# Side-chain changes in a nanobody against a DUF4176 protein

The starting design is a 115-residue nanobody, modelled with all three CDR loops resting on strands and loops of its target, a bacterial DUF4176 domain-containing protein. All structures here, and all judgements of whether binding rises, falls or holds, are computed rather than measured.

Target sequence: MKELLPIGSVVLLKNGTKRLMICGRIQAKVDDDTLYDYCACYFPEGIINPRELFLFNNEDIDTVYFVGLQDVEEFEFRDYIKKKLEEIQKKSE

Starting nanobody: QLQLVESGGGLVQAGGSMRLSCAASRNFYNYEMGWHRQAPGKQRELVAKIFHEKADYADSVKGRFTISRDNTKNTVYLQMNSLKVEDTAVYYCAAYYRPGDEEYWGQGTQVTVSS

This is the structural model for those sequences.
Amino acid sequence: MKELLPIGSVVLLKNGTKRLMICGRIQAKVDDDTLYDYCACYFPEGIINPRELFLFNNEDIDTVYFVGLQDVEEFEFRDYIKKKLEEIQKKSE
Amino acid sequence: QLQLVESGGGLVQAGGSMRLSCAASRNFYNYEMGWHRQAPGKQRELVAKIFHEKADYADSVKGRFTISRDNTKNTVYLQMNSLKVEDTAVYYCAAYYRPGDEEYWGQGTQVTVSS
């Protein structure tokens, strides 16, 4: 099971030239049921328009420039996400 | 690599309507999609572009043309209403990768508006 980067992490996507900051995890498009690992905004601009966030998965990341805060709360939330994703997969099987 | 294939062009009478489609070979969520056109002897010009739900149009087509996207079909549309002879051109679908600088183009589809 893959590990998610914490919010605040700064990455560059494959074929990208502008760095992005992760601001959300396990996101869906408005008109689609597809789940993505992350949503992000430009670094350092941040969220200018919350409806213009980028969506991508771990596989789309080329470089990680900065890993966001990882404390007990982050690890507990990551465990919670893992359990919820397993529940979703079991229901769809 | 993102491949774009346009369809829906052809001959139409002035005042008529036509819808162009642009099928993408994969998800284009992080791309700004657009339609450009090139009339004989003219420079290629932007007609409409869309990123997420924000669409922008050239002044010459505002109120007549509507760009839209269907992310589940990986397709972008250009609905053209109240067509004029001046709209005659080859219409190209284009995609600009917003996290980067990559740009992709289709081969174009001819739209001919007869009077």

Numbering is sequential along each chain and follows no antibody scheme. In CDR1, Tyr29 and Asn30 lie against the target strand bearing Phe54 and Leu55. In CDR2, Phe51, His52 and Glu53 meet the target from Arg51 to Phe54. CDR3 reaches the target's Leu13 to Lys18 stretch, along with its Tyr42 and Phe54. Each mutant is made from, and compared with, the running best, initially this design.

## F51K

How does F51K affect the bound state? It is predicted to destabilise it greatly. Binder Phe51 rests against target Glu52 and Phe54, whereas the mutant has no reliable placement. A charged lysine is probably a poor partner for the target's aromatic ring.

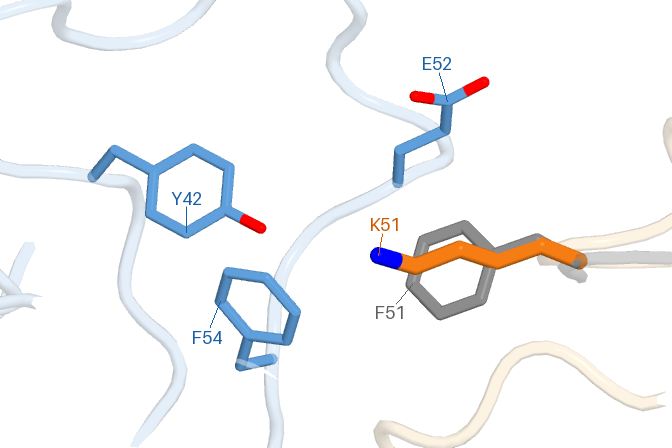
F51K overlaid on the earlier pose, with the old side chain gray, the new one orange, and target Tyr42, Glu52 and Phe54 blue. In every panel, a dashed line is a polar contact in that particular model; some don't hold up in repeat predictions, and the text doesn't count them.

## N30W

Is N30W likely to gain or lose affinity? A large loss is predicted. Binder Asn30 touches target Phe54 and hydrogen-bonds to the backbone of target Leu55. Tryptophan yields no convincing complex, perhaps because its bulky ring cannot reproduce that close polar fit.

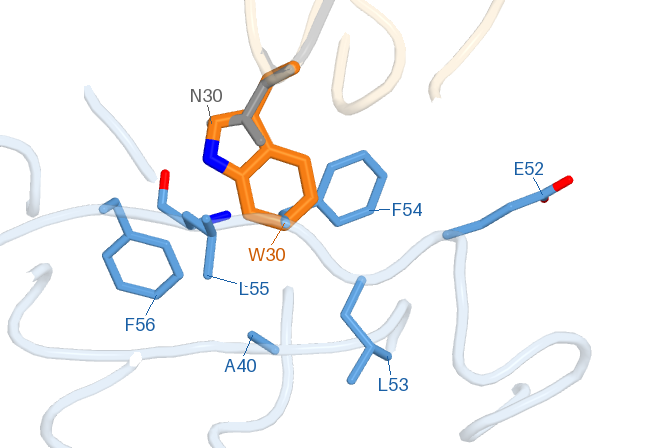
N30W overlaid on the earlier pose, beside target Phe54 and Leu55.

## R98W and D101Y

Are R98W and D101Y together deleterious to binding? Yes, severely so in the prediction. Binder Arg98 hydrogen-bonds to target Tyr42 and lies against target Phe54, while binder Asp101 hydrogen-bonds to target Thr17. The mutant's position is uncertain. Aromatic rings may disrupt these polar links, but the two changes' effects cannot be separated here.

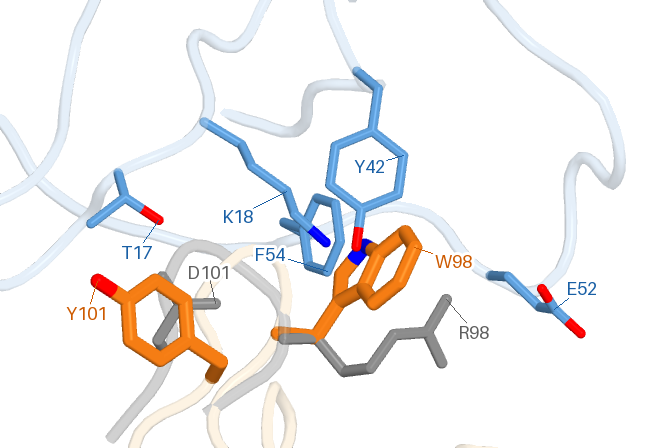
R98W and D101Y overlaid on the earlier pose, near target Thr17, Tyr42 and Phe54.

## Y29G and E53G

Do Y29G and E53G cost anything in binding? Yes, predicted binding falls sharply, with no dependable pose. The glycines remove binder Tyr29's packing against target Lys29 and Leu55, and binder Glu53's salt bridge to target Arg51. They may also loosen both loops; either change or both could be responsible.

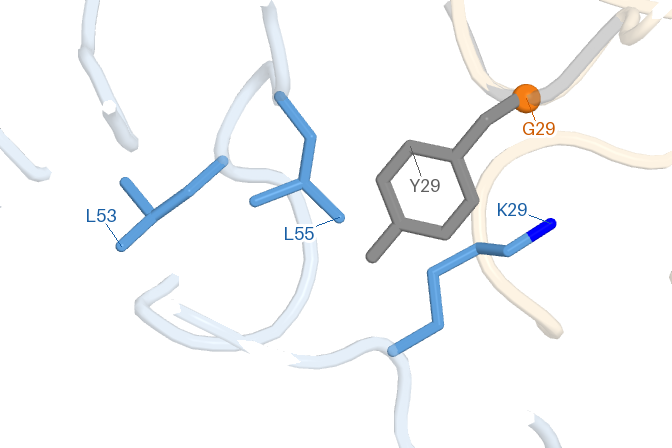
Y29G overlaid on the earlier pose, near target Lys29, Leu53 and Leu55.

## P99G and E102Y

If P99G and E102Y are made, does binding suffer? Yes, it is expected to suffer badly. Binder Pro99 nestles against target Leu13 and Phe54 and forms backbone hydrogen bonds with target Thr17 and Lys18. Binder Glu102 touches target Asn15. The mutant cannot be placed reliably, and this pair alone does not show which change matters.

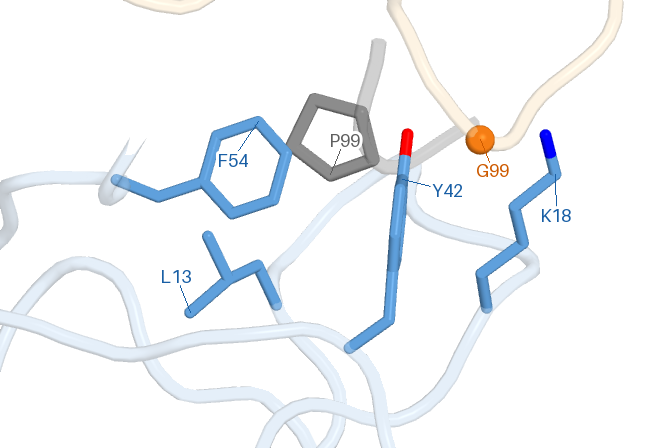
P99G overlaid on the earlier pose, near target Leu13, Lys18 and Phe54.

## H52Q and E102N

Are H52Q and E102N a help, a hindrance or neither? Together they are a predicted help, and both enter the running best. Like the histidine, binder Gln52 touches target Glu52 and hydrogen-bonds to the backbone of target Leu53, though it leaves target Arg51. Binder Asn102 has no steady contact, where glutamate touched target Asn15.

Elsewhere, binder Glu53 gains a backbone hydrogen bond with target Arg51, and binder Lys54 meets target Glu52. Binder Tyr29 trades target Lys29 for Tyr36, and framework Asn71 loses its bond to target Asp31. CDR2 may be seating better, but neither change earns the credit alone.

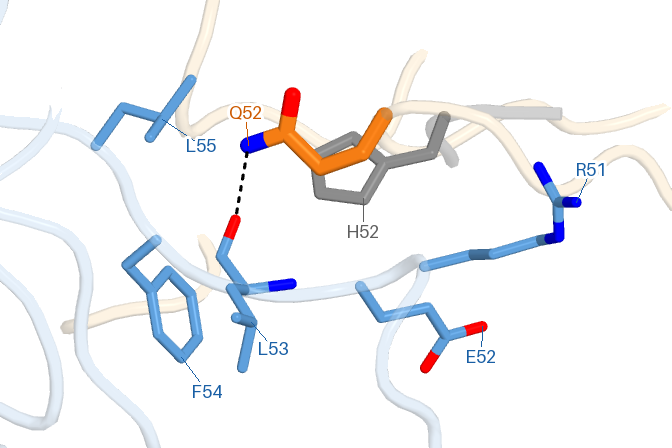
H52Q beside target Arg51, Glu52 and Leu53.

## G100Q

What does G100Q do to the bound state? The computed complex is strongly destabilised. Binder Gly100 only grazes the target loop from Asn15 to Lys18, yet glutamine leaves no trustworthy pose. This turn may need glycine's backbone freedom, or lack room for a side chain.

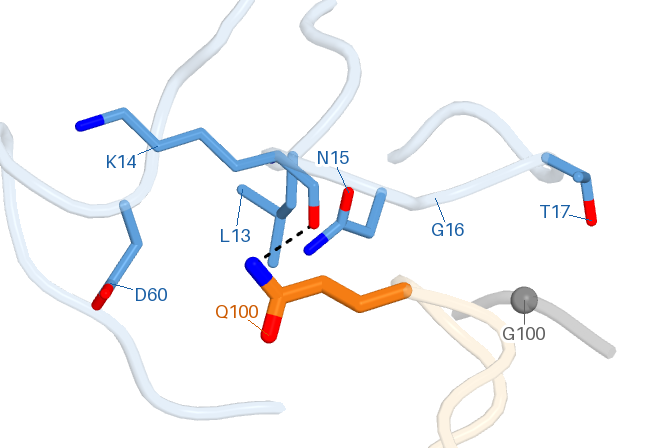
G100Q beside target Asn15, Gly16 and Thr17.

## Y97S

Should Y97S gain or lose affinity? It is expected to lose a great deal. Binder Tyr97 covers target Asn15 and hydrogen-bonds to the backbone of target Lys14. Serine is probably too short to do either, and no clear binding mode emerges.

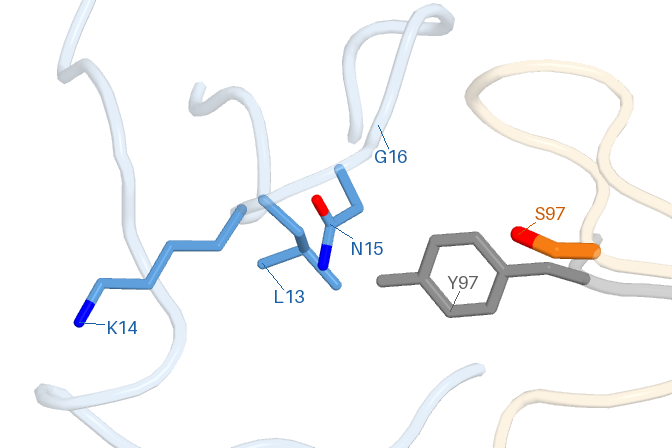
Y97S overlaid on the earlier pose, near target Lys14 and Asn15.

## F51W

Is F51W deleterious? Yes, modelled binding weakens. Tryptophan keeps phenylalanine's contacts with target Glu52 and Phe54, and binder Tyr29 regains target Lys29. However, binder Glu53, Tyr96 and Arg98 lose polar links to target Arg51, Lys18 and Glu52, respectively. The larger ring may nudge its neighbours out of place.

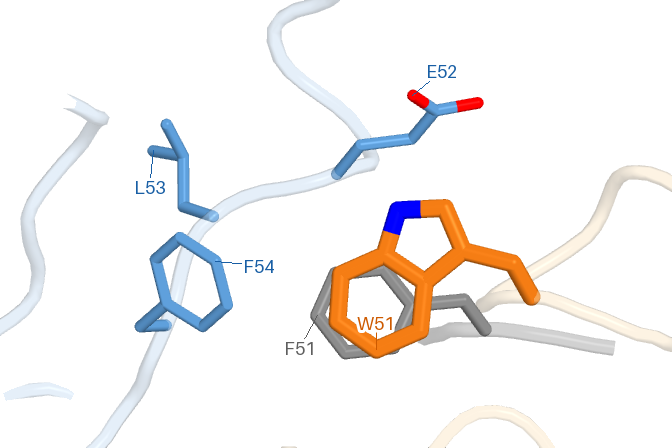
F51W beside target Glu52, Leu53 and Phe54.

## K54E

Does K54E cost any binding? No, it brings a predicted gain and joins the running best. Binder Lys54 touches only target Glu52, whereas glutamate also reaches target Asn49 and Arg51, forming a salt bridge with the arginine. Binder Glu53 adds a hydrogen bond to that arginine too. These gains apparently outweigh placing a negative charge near target Glu52.

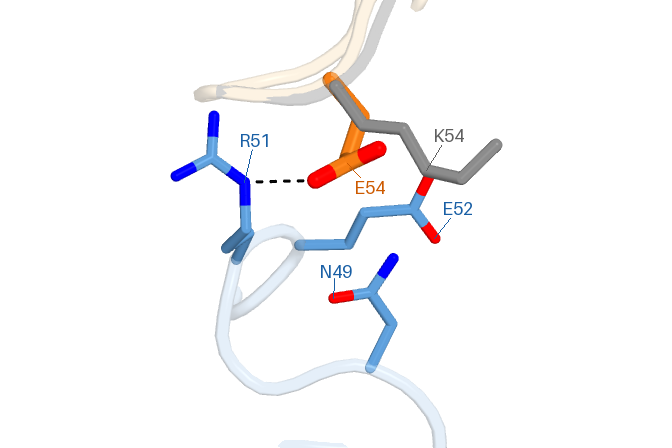
K54E beside target Asn49, Arg51 and Glu52.

## E53Y

Would binding suffer with E53Y? No, it is predicted to hold about steady, and the running best keeps Glu53. Tyrosine gives up the salt bridge to target Arg51 but retains the backbone bonds to it. It also lies against target Lys29 and Val30, hydrogen-bonding to the latter's backbone, which plausibly offsets the loss.

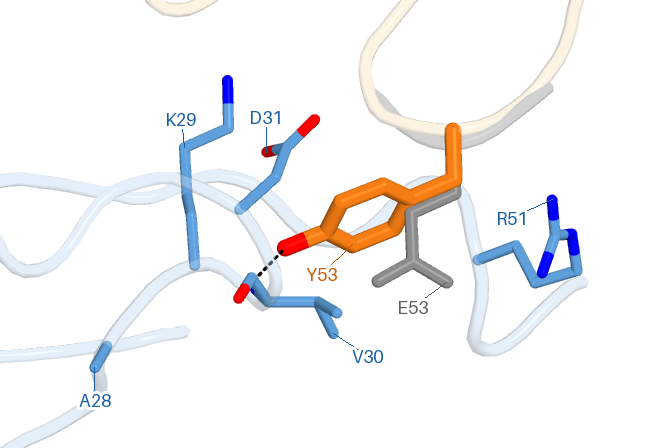
E53Y beside target Lys29, Val30 and Arg51.

## P99G

Is P99G alone a help, a hindrance or neither? It is a major predicted hindrance, leaving the pose unresolved. Losing proline is thus harmful even without E102Y. Its ring probably both fills the hydrophobic spot at target Leu13 and Phe54 and holds the binder's backbone ready for hydrogen bonding.

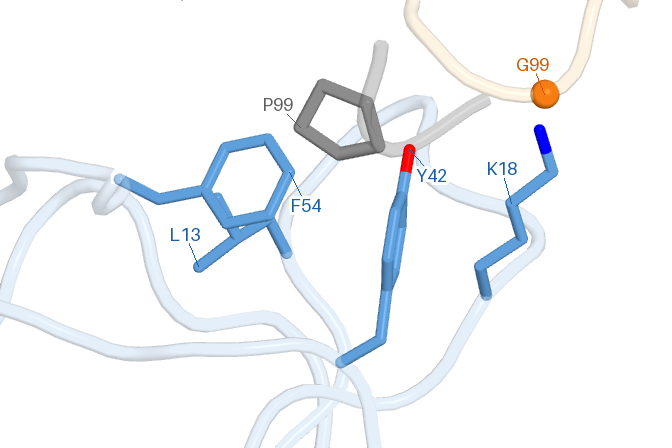
P99G overlaid on the earlier pose, among target Leu13, Tyr42 and Phe54.

## F51L and P99L

How does the bound state respond to F51L with P99L? It is heavily destabilised in the model, with no credible placement. Both original binder residues touch target Phe54. Leucine keeps them hydrophobic, so shape seems to matter at one or both positions.

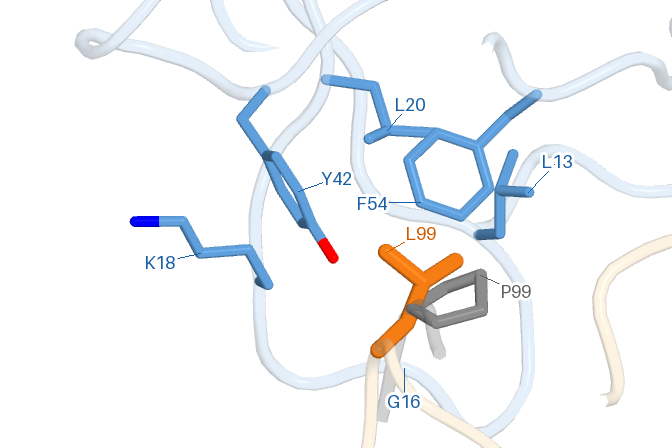
P99L among target Leu13, Lys18 and Phe54.

## Q52G

Is Q52G likely to raise or lower affinity? It lowers predicted affinity. In the running best, Gln52 hydrogen-bonds to target Lys29 and the backbone of target Leu53, and touches target Glu52. Glycine merely brushes target Arg51, suggesting that those side-chain contacts contribute.

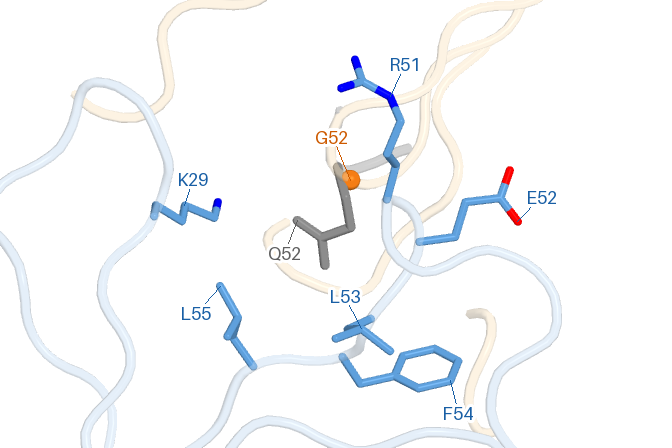
Q52G near target Lys29, Arg51, Glu52 and Leu53.

## P99E

Is P99E deleterious? Yes, computed binding drops steeply and no firm pose remains. Glutamate would bring a charge against hydrophobic target Leu13 and Phe54. Like glycine and leucine, it also lacks proline's backbone constraint, a possible common cause.

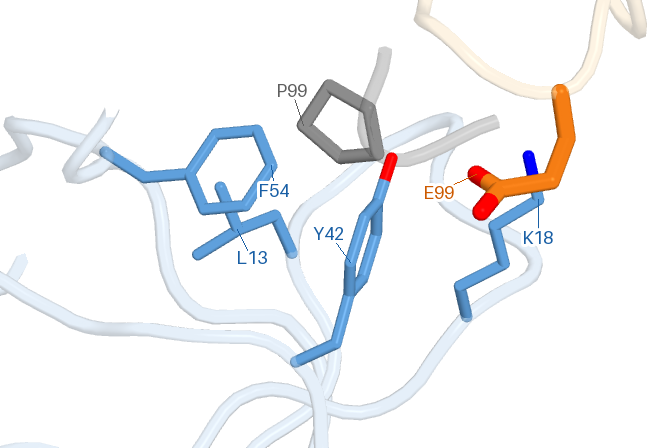
P99E overlaid on the earlier pose, near target Leu13, Lys18 and Phe54.

## D101L

Does D101L cost anything? Yes, much of the predicted binding is lost, along with any reliable pose. Binder Asp101 only skims target Thr17 in the running best, so its contacts do not explain so large an effect.

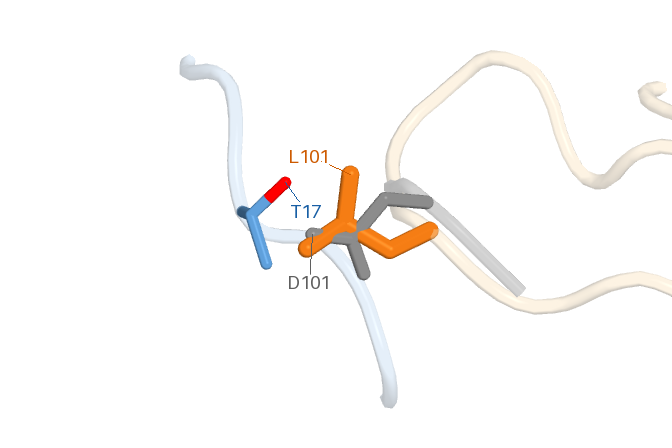
D101L beside target Thr17.

## N102Y

If N102Y is made, does binding suffer? Yes, greatly, according to the prediction. Tyrosine settles against target Asn15, which asparagine hardly reaches, but binder Tyr96 and Arg98 lose hydrogen bonds to target Lys18 and Tyr42, respectively. The added contact may come at the price of distorting CDR3.

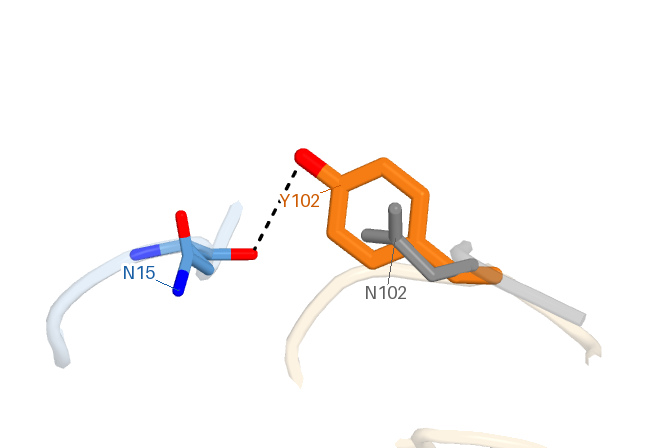
N102Y beside target Asn15.

## Y29V

What is the verdict on Y29V: help, hindrance or neither? It is a predicted help and is carried forward. Valine keeps the packing against target Leu55 but gives up tyrosine's contact with target Tyr36 and hydrogen bond to target Asp60. Binder Glu54 also no longer sits close to the like charge of target Glu52, but that happens in poorer mutants too. The contacts do not clearly explain the gain.

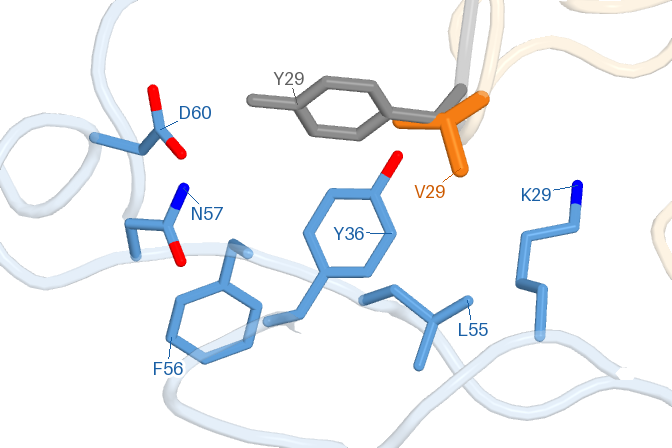
Y29V near target Tyr36, Leu55 and Asp60.

## The overall best design

The best design carries Y29V, H52Q, K54E and E102N. Its predicted binding is far better than the starting design's, and its interface is modelled with confidence.

Final sequence: QLQLVESGGGLVQAGGSMRLSCAASRNFVNYEMGWHRQAPGKQRELVAKIFQEEADYADSVKGRFTISRDNTKNTVYLQMNSLKVEDTAVYYCAAYYRPGDNEYWGQGTQVTVSS

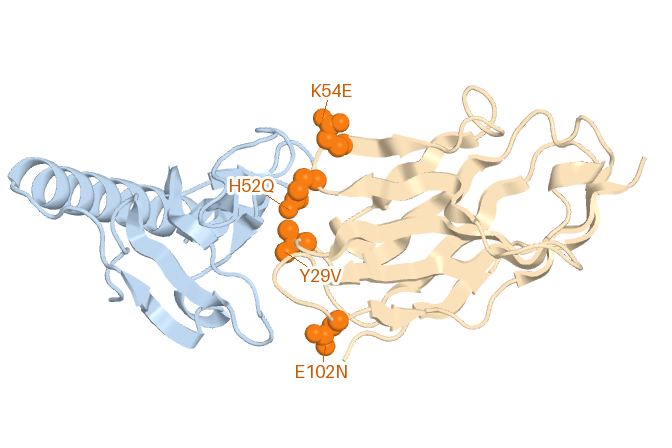
The whole final complex, with the target pale blue, the binder pale orange and side chains that differ from the start as orange spheres.

## What this target wants from a binder

The predictions favor a close fit around target Phe54, supplied by binder Asn30, Phe51, Arg98 and Pro99. That means a small hydrogen-bonding side chain at 30, a phenyl ring at 51 and proline at 99. Arg98 also bonds to target Tyr42 and Glu52, though it is never changed alone.

In CDR2, they favor a hydrogen-bonding residue such as Gln52, and an acidic Glu54 facing target Arg51. Binder position 53 bonds through its backbone and accepts glutamate or tyrosine. In CDR1, compact, hydrophobic Val29 suits target Leu55. Along the target loop from Lys14 to Lys18, they favor the binder's aromatic Tyr97, tiny Gly100 and small, polar Asp101 and Asn102.

The predictions argue against replacing binder Pro99, putting lysine or tryptophan at 51, trimming 52 or 97, making 101 hydrophobic, or adding bulk at 30, 100 or 102.